The binder covers a long, mostly helical surface of the exodeoxyribonuclease 7 small subunit, where leucines, phenylalanines and other nonpolar side chains lie among glutamates and lysines. All structures and binding effects here are computed, and none was measured.

Target sequence: MSNEKKELSFEENLEKLEEIVKKLENGDVPLDDAIKEFNEAMVLAKKCDEKLKSAEEAITKIVNNDDSVDDFEVKE

Starting minibinder, 79 residues in three helices: SPEEQRFFAEQMSHAEEVYAEALRMVASGESSDAEVMAVLKRAKGFFRAYLDNSRDLIRRVYEAVGGDEELYRALLALN

Predicted structure:
């Protein structure tokens, strides 16, 4: 929640995306802002989708009771 | 799932086409702001659907790890 300066958490990215979508749905923003925020929404959606795909793949290995220690081993 | 991922990829491609069209219309200077806004709004449904599906996917991830908050957060931060 407090890391918006450098790296937003996944949930913070979704929250920002929702704010942008609400502005586009309402249609009461100037065109220049709408174009800029549309692009930001596309970028955010792509980043979130990539994270979700990675998480889903990791979960699939865990749920299938695979020996996935290497896939899930913490790399600090 | 692969089926959901394909659906989202197709919708993102549509949004990218809408964005490119809007930029081209602005650059030409021949379209009104209202016309460009109407073009942008054609893709707003994609973003709303994406948000709804992302929240559902997050819920499924959380359930798949049995509500383990640490594992859940680690998976979402993996990237």
């Amino acid at each position: 929640m407090s890391n918006e300066k450098k790296e937003l958490s996944f949930e913070e990215n979704l929250e920002k995306l929702e704010e942008i979508v609400k502005k586009l749905e309402n249609g009461d923003v100037p065109l220049d802002d709408a174009i800029k925020e549309f692009n930001e929404a596309m970028v955010l959606a792509k980043k979130c989708d990539e994270k979700l795909k990675s998480a889903e793949e990791a979960i699939t290995k865990i749920v299938n009771n695979d020996d996935s220690v290497d896939d899930f081993e913490v790399k600090e | 799932s692969p089926e959901e991922q394909r659906f989202f990829a197709e919708q993102m491609s549509h949004a990218e086409e809408v964005y490119a069209e809007a930029l081209r219309m602005v650059a030409s200077g021949e379209s009104s702001d209202a016309e460009v806004m109407a073009v942008l709004k054609r893709a707003k449904g994609f973003f709303r659907a994406y948000l709804d599906n992302s929240r559902d996917l997050i819920r499924r991830v959380y359930e798949a790890v049995g509500g383990d908050e640490e594992l859940y957060r680690a998976l979402l931060a993996l990237n």

Each mutant is made from, and compared with, the best binder so far, called the template.

In p.Leu23Trp/p.Leu40Lys, two binder leucines are replaced: Leu23 grazes target Ile35, and Leu40 rests against target Ala34, Ile35 and Phe38. Predicted binding is greatly reduced. No reliable pose emerges, so new contacts cannot be assigned. A charge in that nonpolar patch is a plausible cause, but the bulky tryptophan may contribute.

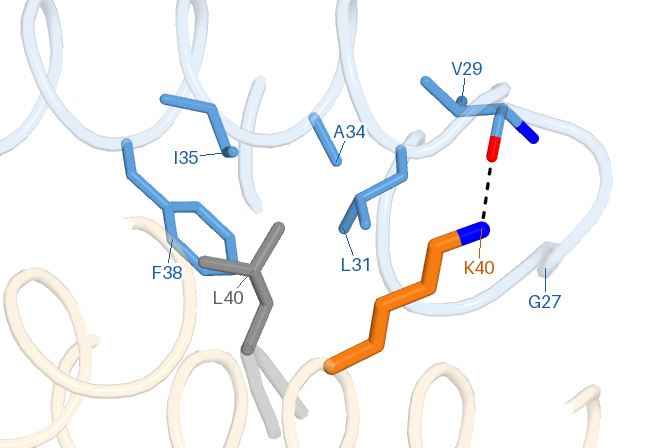
The p.Leu40Lys change, old side chain gray and new orange, with target Leu31, Ala34, Ile35 and Phe38 in blue. These views use one predicted model apiece and draw its polar contacts as dashes; the text follows the consensus of the predictions, so the two can differ.

The change p.Gln5His alters a first-helix glutamine lying against target Lys53. Predicted binding is essentially unchanged, and the template stays. Histidine hydrogen-bonds to target Asp49 and Glu56 and adds contact with Leu52, but such bonds may only replace ones made with water.

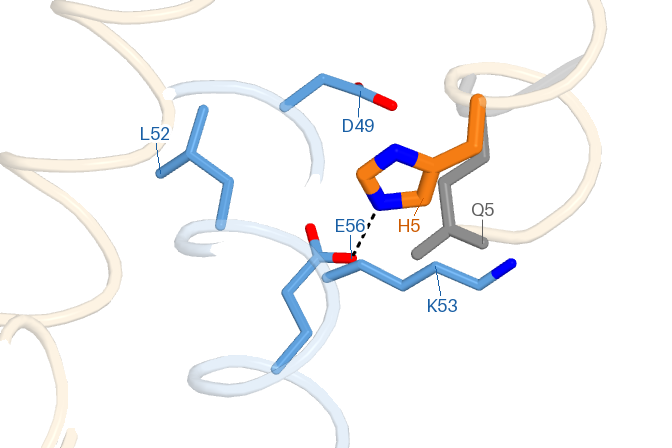
Binder p.Gln5His beside target Asp49, Leu52, Lys53 and Glu56.

On the second helix, p.Leu57Arg replaces a leucine touching target Leu52. Predicted binding is improved, making this the template. Arginine keeps that contact and forms salt bridges with target Asp49 and Glu56, while binder Val61 gains target Ala55. Its hydrocarbon stem and positive tip probably suit a nonpolar spot flanked by acids.

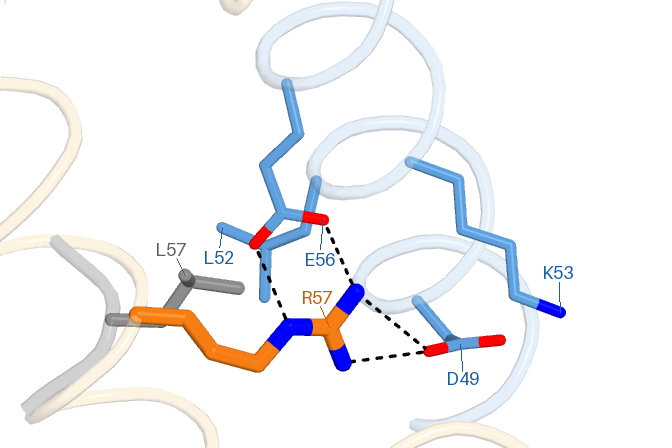
Binder p.Leu57Arg with target Asp49, Leu52, Lys53 and Glu56.

The third-helix change p.Leu75Met affects a contact with target Ala55 and Ile59. It leaves predicted binding about the same and is not kept. Methionine holds both partners and also reaches target Ala58, suggesting that either nonpolar side chain covers this patch adequately.

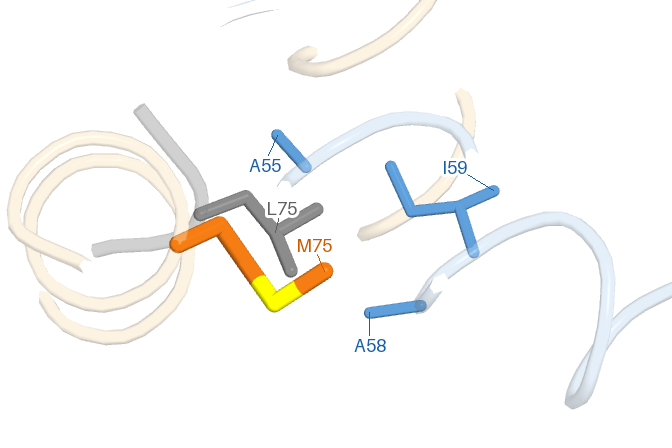
Target Ala55, Ala58 and Ile59 around p.Leu75Met.

With p.Ala15Leu/p.Tyr19Asn, two first-helix positions change. Both old residues touch target Phe38 and Met42, and the tyrosine also meets Ile35 and Asn39. Predicted binding holds level, so neither change is retained. Leucine contacts target Met42, while asparagine keeps Phe38 and Met42 and hydrogen-bonds to Asn39. Binder Tyr50 loses some contacts, so gains and losses may cancel.

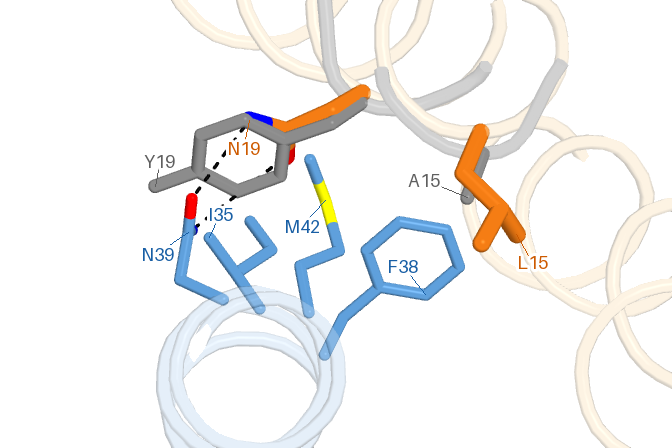
Binder p.Ala15Leu/p.Tyr19Asn with target Ile35, Phe38, Asn39 and Met42.

The mutant p.Glu16Asp/p.Leu40Arg changes the glutamate paired with target Lys46 and the leucine against target Ala34, Ile35 and Phe38. Here predicted binding is reduced. The shorter aspartate loses the salt bridge, and arginine leaves the nonpolar patch for the target loop, touching Gly27 and hydrogen-bonding to the Val29 backbone. Binder Asp33 and Met37 also lose target Leu31. Either change could be responsible.

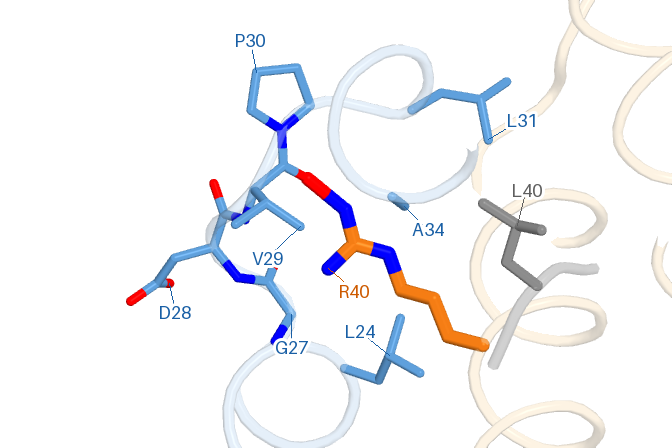
Binder p.Leu40Arg near target Gly27, Val29, Leu31 and Ala34.

In p.Ile58Ala, a second-helix isoleucine touching target Phe10 and Leu52 is shortened. The result is improved predicted binding, and the change joins Arg57 in the template. Alanine still meets target Phe10, and binder Leu76 now reaches target Leu52 and Ala55. The smaller side chain may let the third helix settle closer.

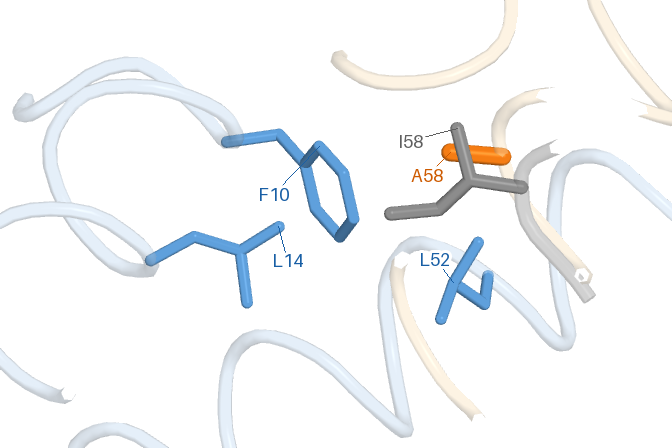
Target Phe10, Leu14 and Leu52 around p.Ile58Ala.

Also on the second helix is p.Lys44Ala/p.Tyr50Ile. The lysine lies against target Glu25, while the tyrosine touches target Leu17 and Ala45 and hydrogen-bonds to the backbone of Ala45 and Asp49. Predicted binding is improved, and both changes carry forward. Alanine keeps target Glu25, and isoleucine keeps only the packing against Ala45. New hydrogen bonds link binder Lys41 to the target Glu25 backbone and binder Gln5 to target Glu56. Less bulk may allow better seating, though neither change can be credited alone.

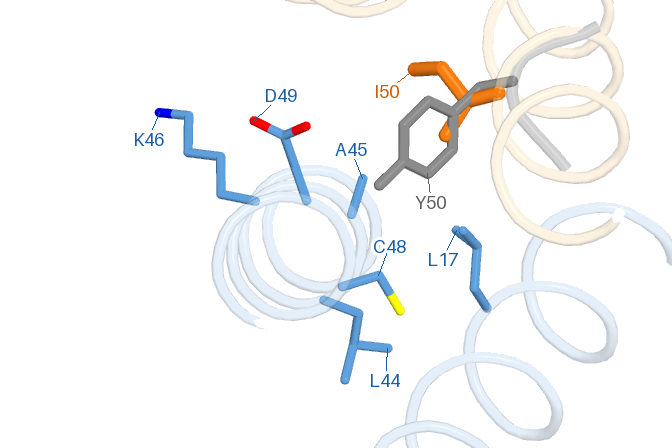
Binder p.Tyr50Ile with target Leu17, Ala45, Lys46 and Asp49.

The pair p.Glu4Asp/p.Leu51Ile alters an acid close to target Glu56 and a second-helix leucine against target Leu17, Glu18 and Val21. With predicted binding improved, this becomes the template. Isoleucine trades target Val21 for Leu14, which binder Arg55 now touches too, and binder Phe8 gains target Lys46. Aspartate remains near the like charge, and binder Gln5 loses its hydrogen bond. Repacking could explain the gain, but the two effects are not separated.

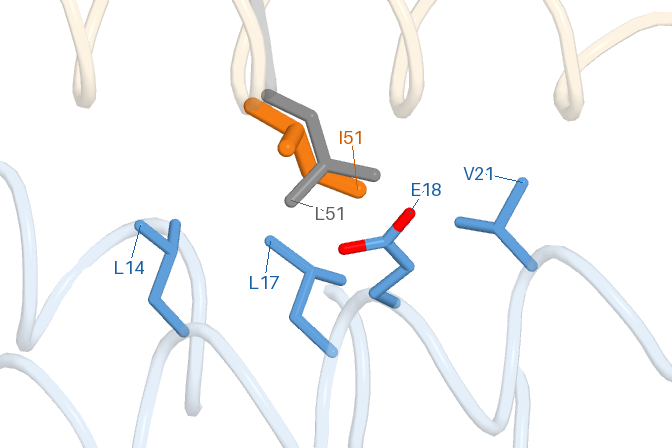
Binder p.Leu51Ile among target Leu14, Leu17, Glu18 and Val21.

On the third helix, p.Tyr72Phe removes the hydroxyl from a tyrosine hydrogen-bonded to target Glu11. Predicted binding scarcely moves, and tyrosine stays. Phenylalanine only brushes the glutamate, so that bond seems to contribute little.

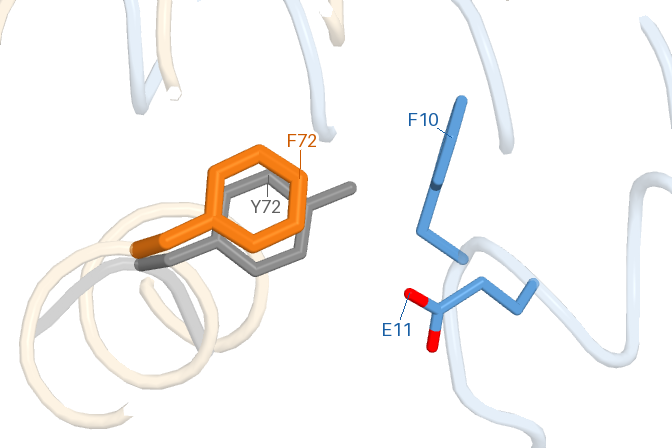
Binder p.Tyr72Phe beside target Phe10 and Glu11.

Taken alone, p.Ala15Leu enlarges an alanine that now only skims target Phe38 and Met42. Predicted binding is effectively unchanged, as is the template. Leucine contacts both residues, but binder Met12 loses target Ala45, perhaps offsetting the added packing.

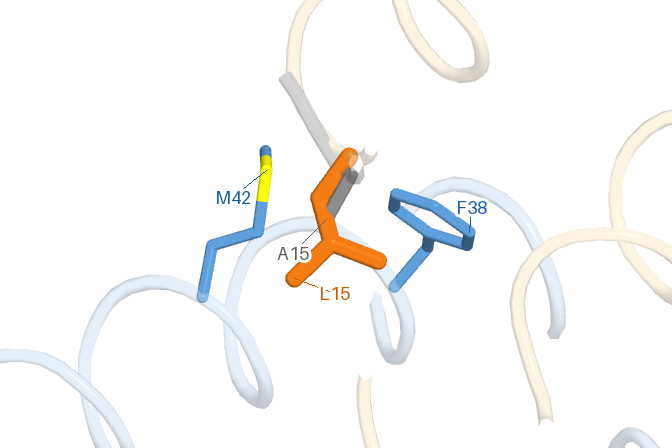
Target Phe38 and Met42 beside p.Ala15Leu.

The change p.Tyr19Ile replaces the ring spanning target Ile35, Phe38, Asn39 and Met42. The mutant roughly matches the template in predicted binding and is set aside. Isoleucine keeps target Phe38 and Met42, while binder Leu23 takes over Ile35, possibly compensating. Binder Glu16 loses its salt bridge without evident cost.

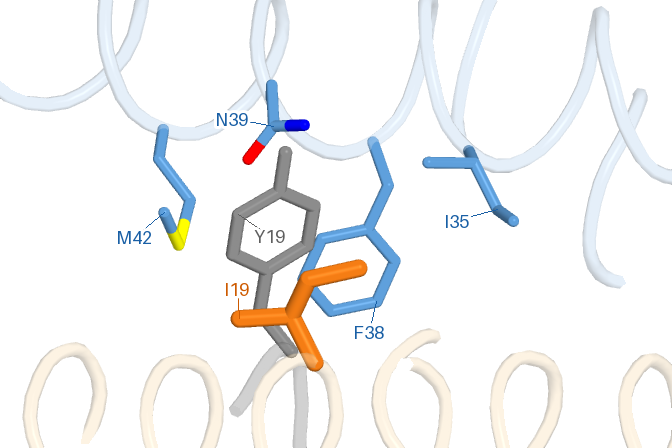
Binder p.Tyr19Ile with target Ile35, Phe38, Asn39 and Met42.

In p.Ala43Trp, the second-helix alanine against target Phe38 becomes a large aromatic. This reduces predicted binding. Tryptophan finds no stable target contact, and binder Ala44, Phe47 and Arg55 lose target Glu25, Leu24 and Leu14, respectively. The ring probably cannot fit where the methyl group sat and disturbs the helix's seating.

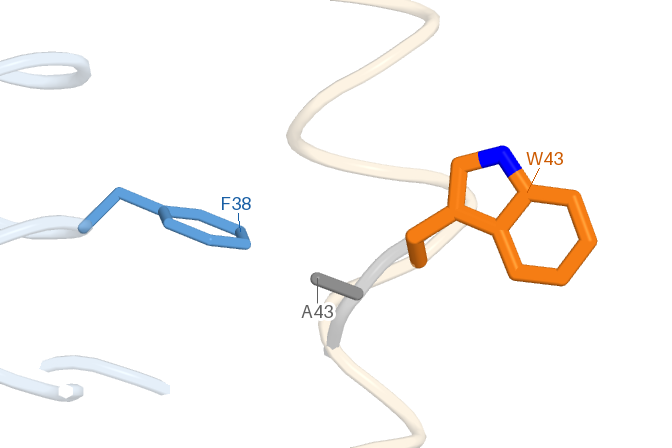
Binder p.Ala43Trp next to target Phe38.

At the binder's N-terminus, p.Ser1Met replaces a serine in marginal contact with target Glu56. No real difference in predicted binding follows, so serine remains. Methionine lies against the glutamate, but a contact from a presumably mobile chain end may be worth little.

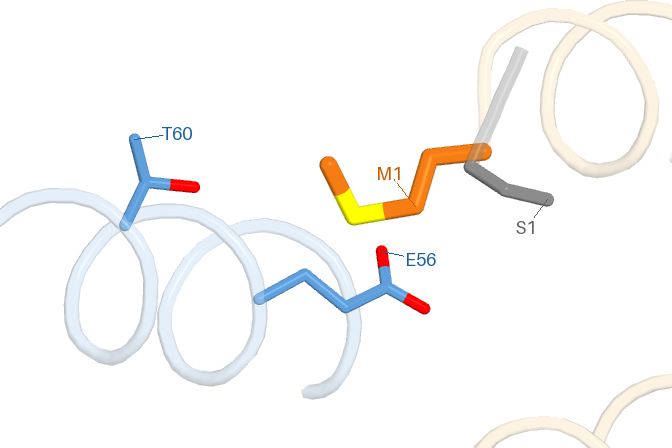
Binder p.Ser1Met near target Glu56 and Thr60.

The second-helix mutant p.Lys41Ser/p.Val61Met changes a lysine hydrogen-bonded to the target Glu25 backbone and a valine touching target Ala55 and Ile59. Predicted binding stays about level, and neither is adopted. Serine bonds to the target Leu24 backbone instead, and methionine keeps the valine's partners, so these look like equivalent exchanges.

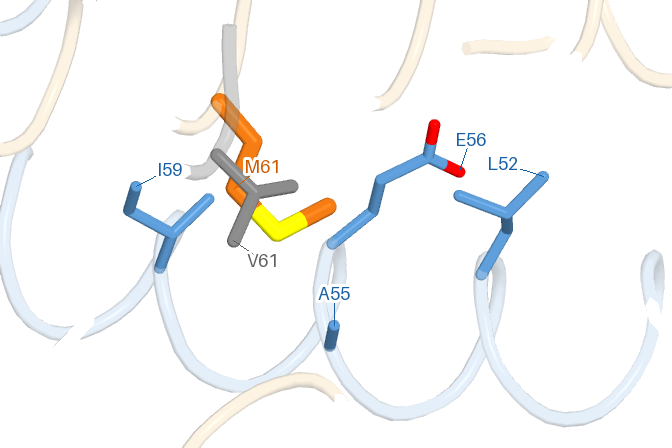
Target Leu52, Ala55, Glu56 and Ile59 around p.Val61Met.

With p.Tyr19Leu, leucine replaces the tyrosine over target Ile35, Phe38, Asn39 and Met42. Predicted binding is about unchanged, and the template stands. Leucine retains only Phe38, while binder Leu23 again picks up target Ile35 and binder Glu16 loses its salt bridge. The ring's broad coverage appears dispensable.

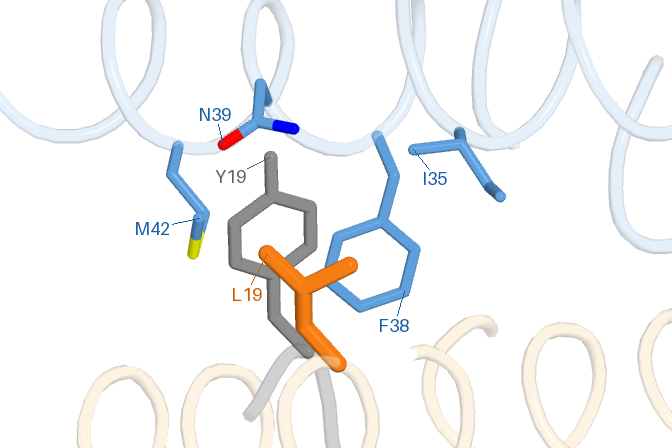
Binder p.Tyr19Leu with target Ile35, Phe38, Asn39 and Met42.

In p.Arg57Trp/p.Leu78His, the changes fall on the arginine bridging target Asp49 and Glu56 and a third-helix leucine touching target Ser54. Predicted binding is reduced. Tryptophan contacts target Leu52 and Lys53 and hydrogen-bonds to Glu56, but the salt bridges vanish. Histidine has no lasting partner, and binder Val61 and Ala64 lose target Ile59. Losing the charge plausibly matters, although the histidine may share responsibility.

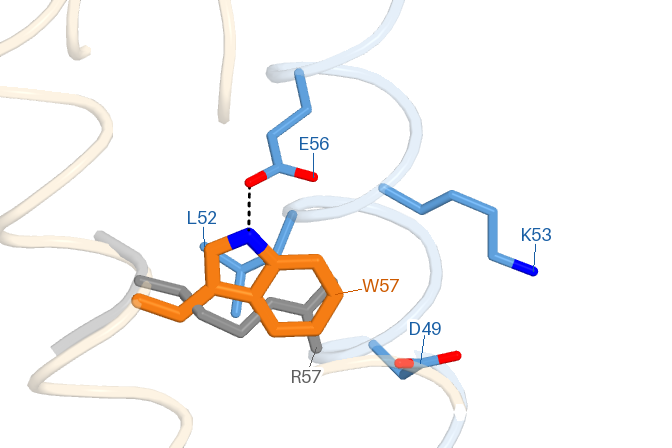
Binder p.Arg57Trp with target Asp49, Leu52, Lys53 and Glu56.

The best design overall is p.Glu4Asp/p.Lys44Ala/p.Tyr50Ile/p.Leu51Ile/p.Leu57Arg/p.Ile58Ala. Its predicted binding is greatly improved over the start, and its interface is modelled with confidence.

Its sequence: SPEDQRFFAEQMSHAEEVYAEALRMVASGESSDAEVMAVLKRAAGFFRAIIDNSRDRARRVYEAVGGDEELYRALLALN

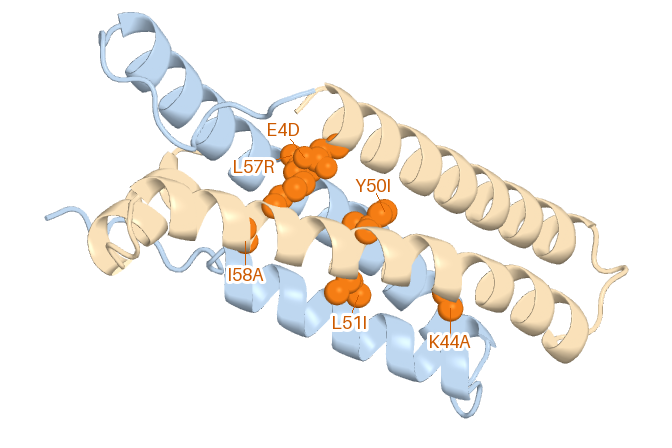
The whole complex, target pale blue and binder pale orange, with side chains that differ from the start as orange spheres.

Against this target, the predictions favor a nonpolar second-helix face edged with positive charges. Binder Leu40, Ala43 and Phe47 gather around target Phe38, and binder Ile51 covers target Leu14 and Leu17. Binder Arg48 and Arg55 pair with target Glu18, although their importance, like that of Phe47, is inferred from contacts alone. The clearest individual preferences are arginine at binder position 57, between target Asp49 and Glu56, and alanine at 58, beside target Phe10. Binder Ala44 with Ile50, and Asp4 with Ile51, are favored as pairs.

The predictions argue against great bulk at binder position 43 and, less certainly because the evidence comes from double mutants, against a positive charge at 40 or giving up Arg57. Binder positions 1, 5, 15, 19, 41, 61, 72 and 75 tolerate the replacements tried without benefit, so extra contacts alone are a poor guide to better predicted binding.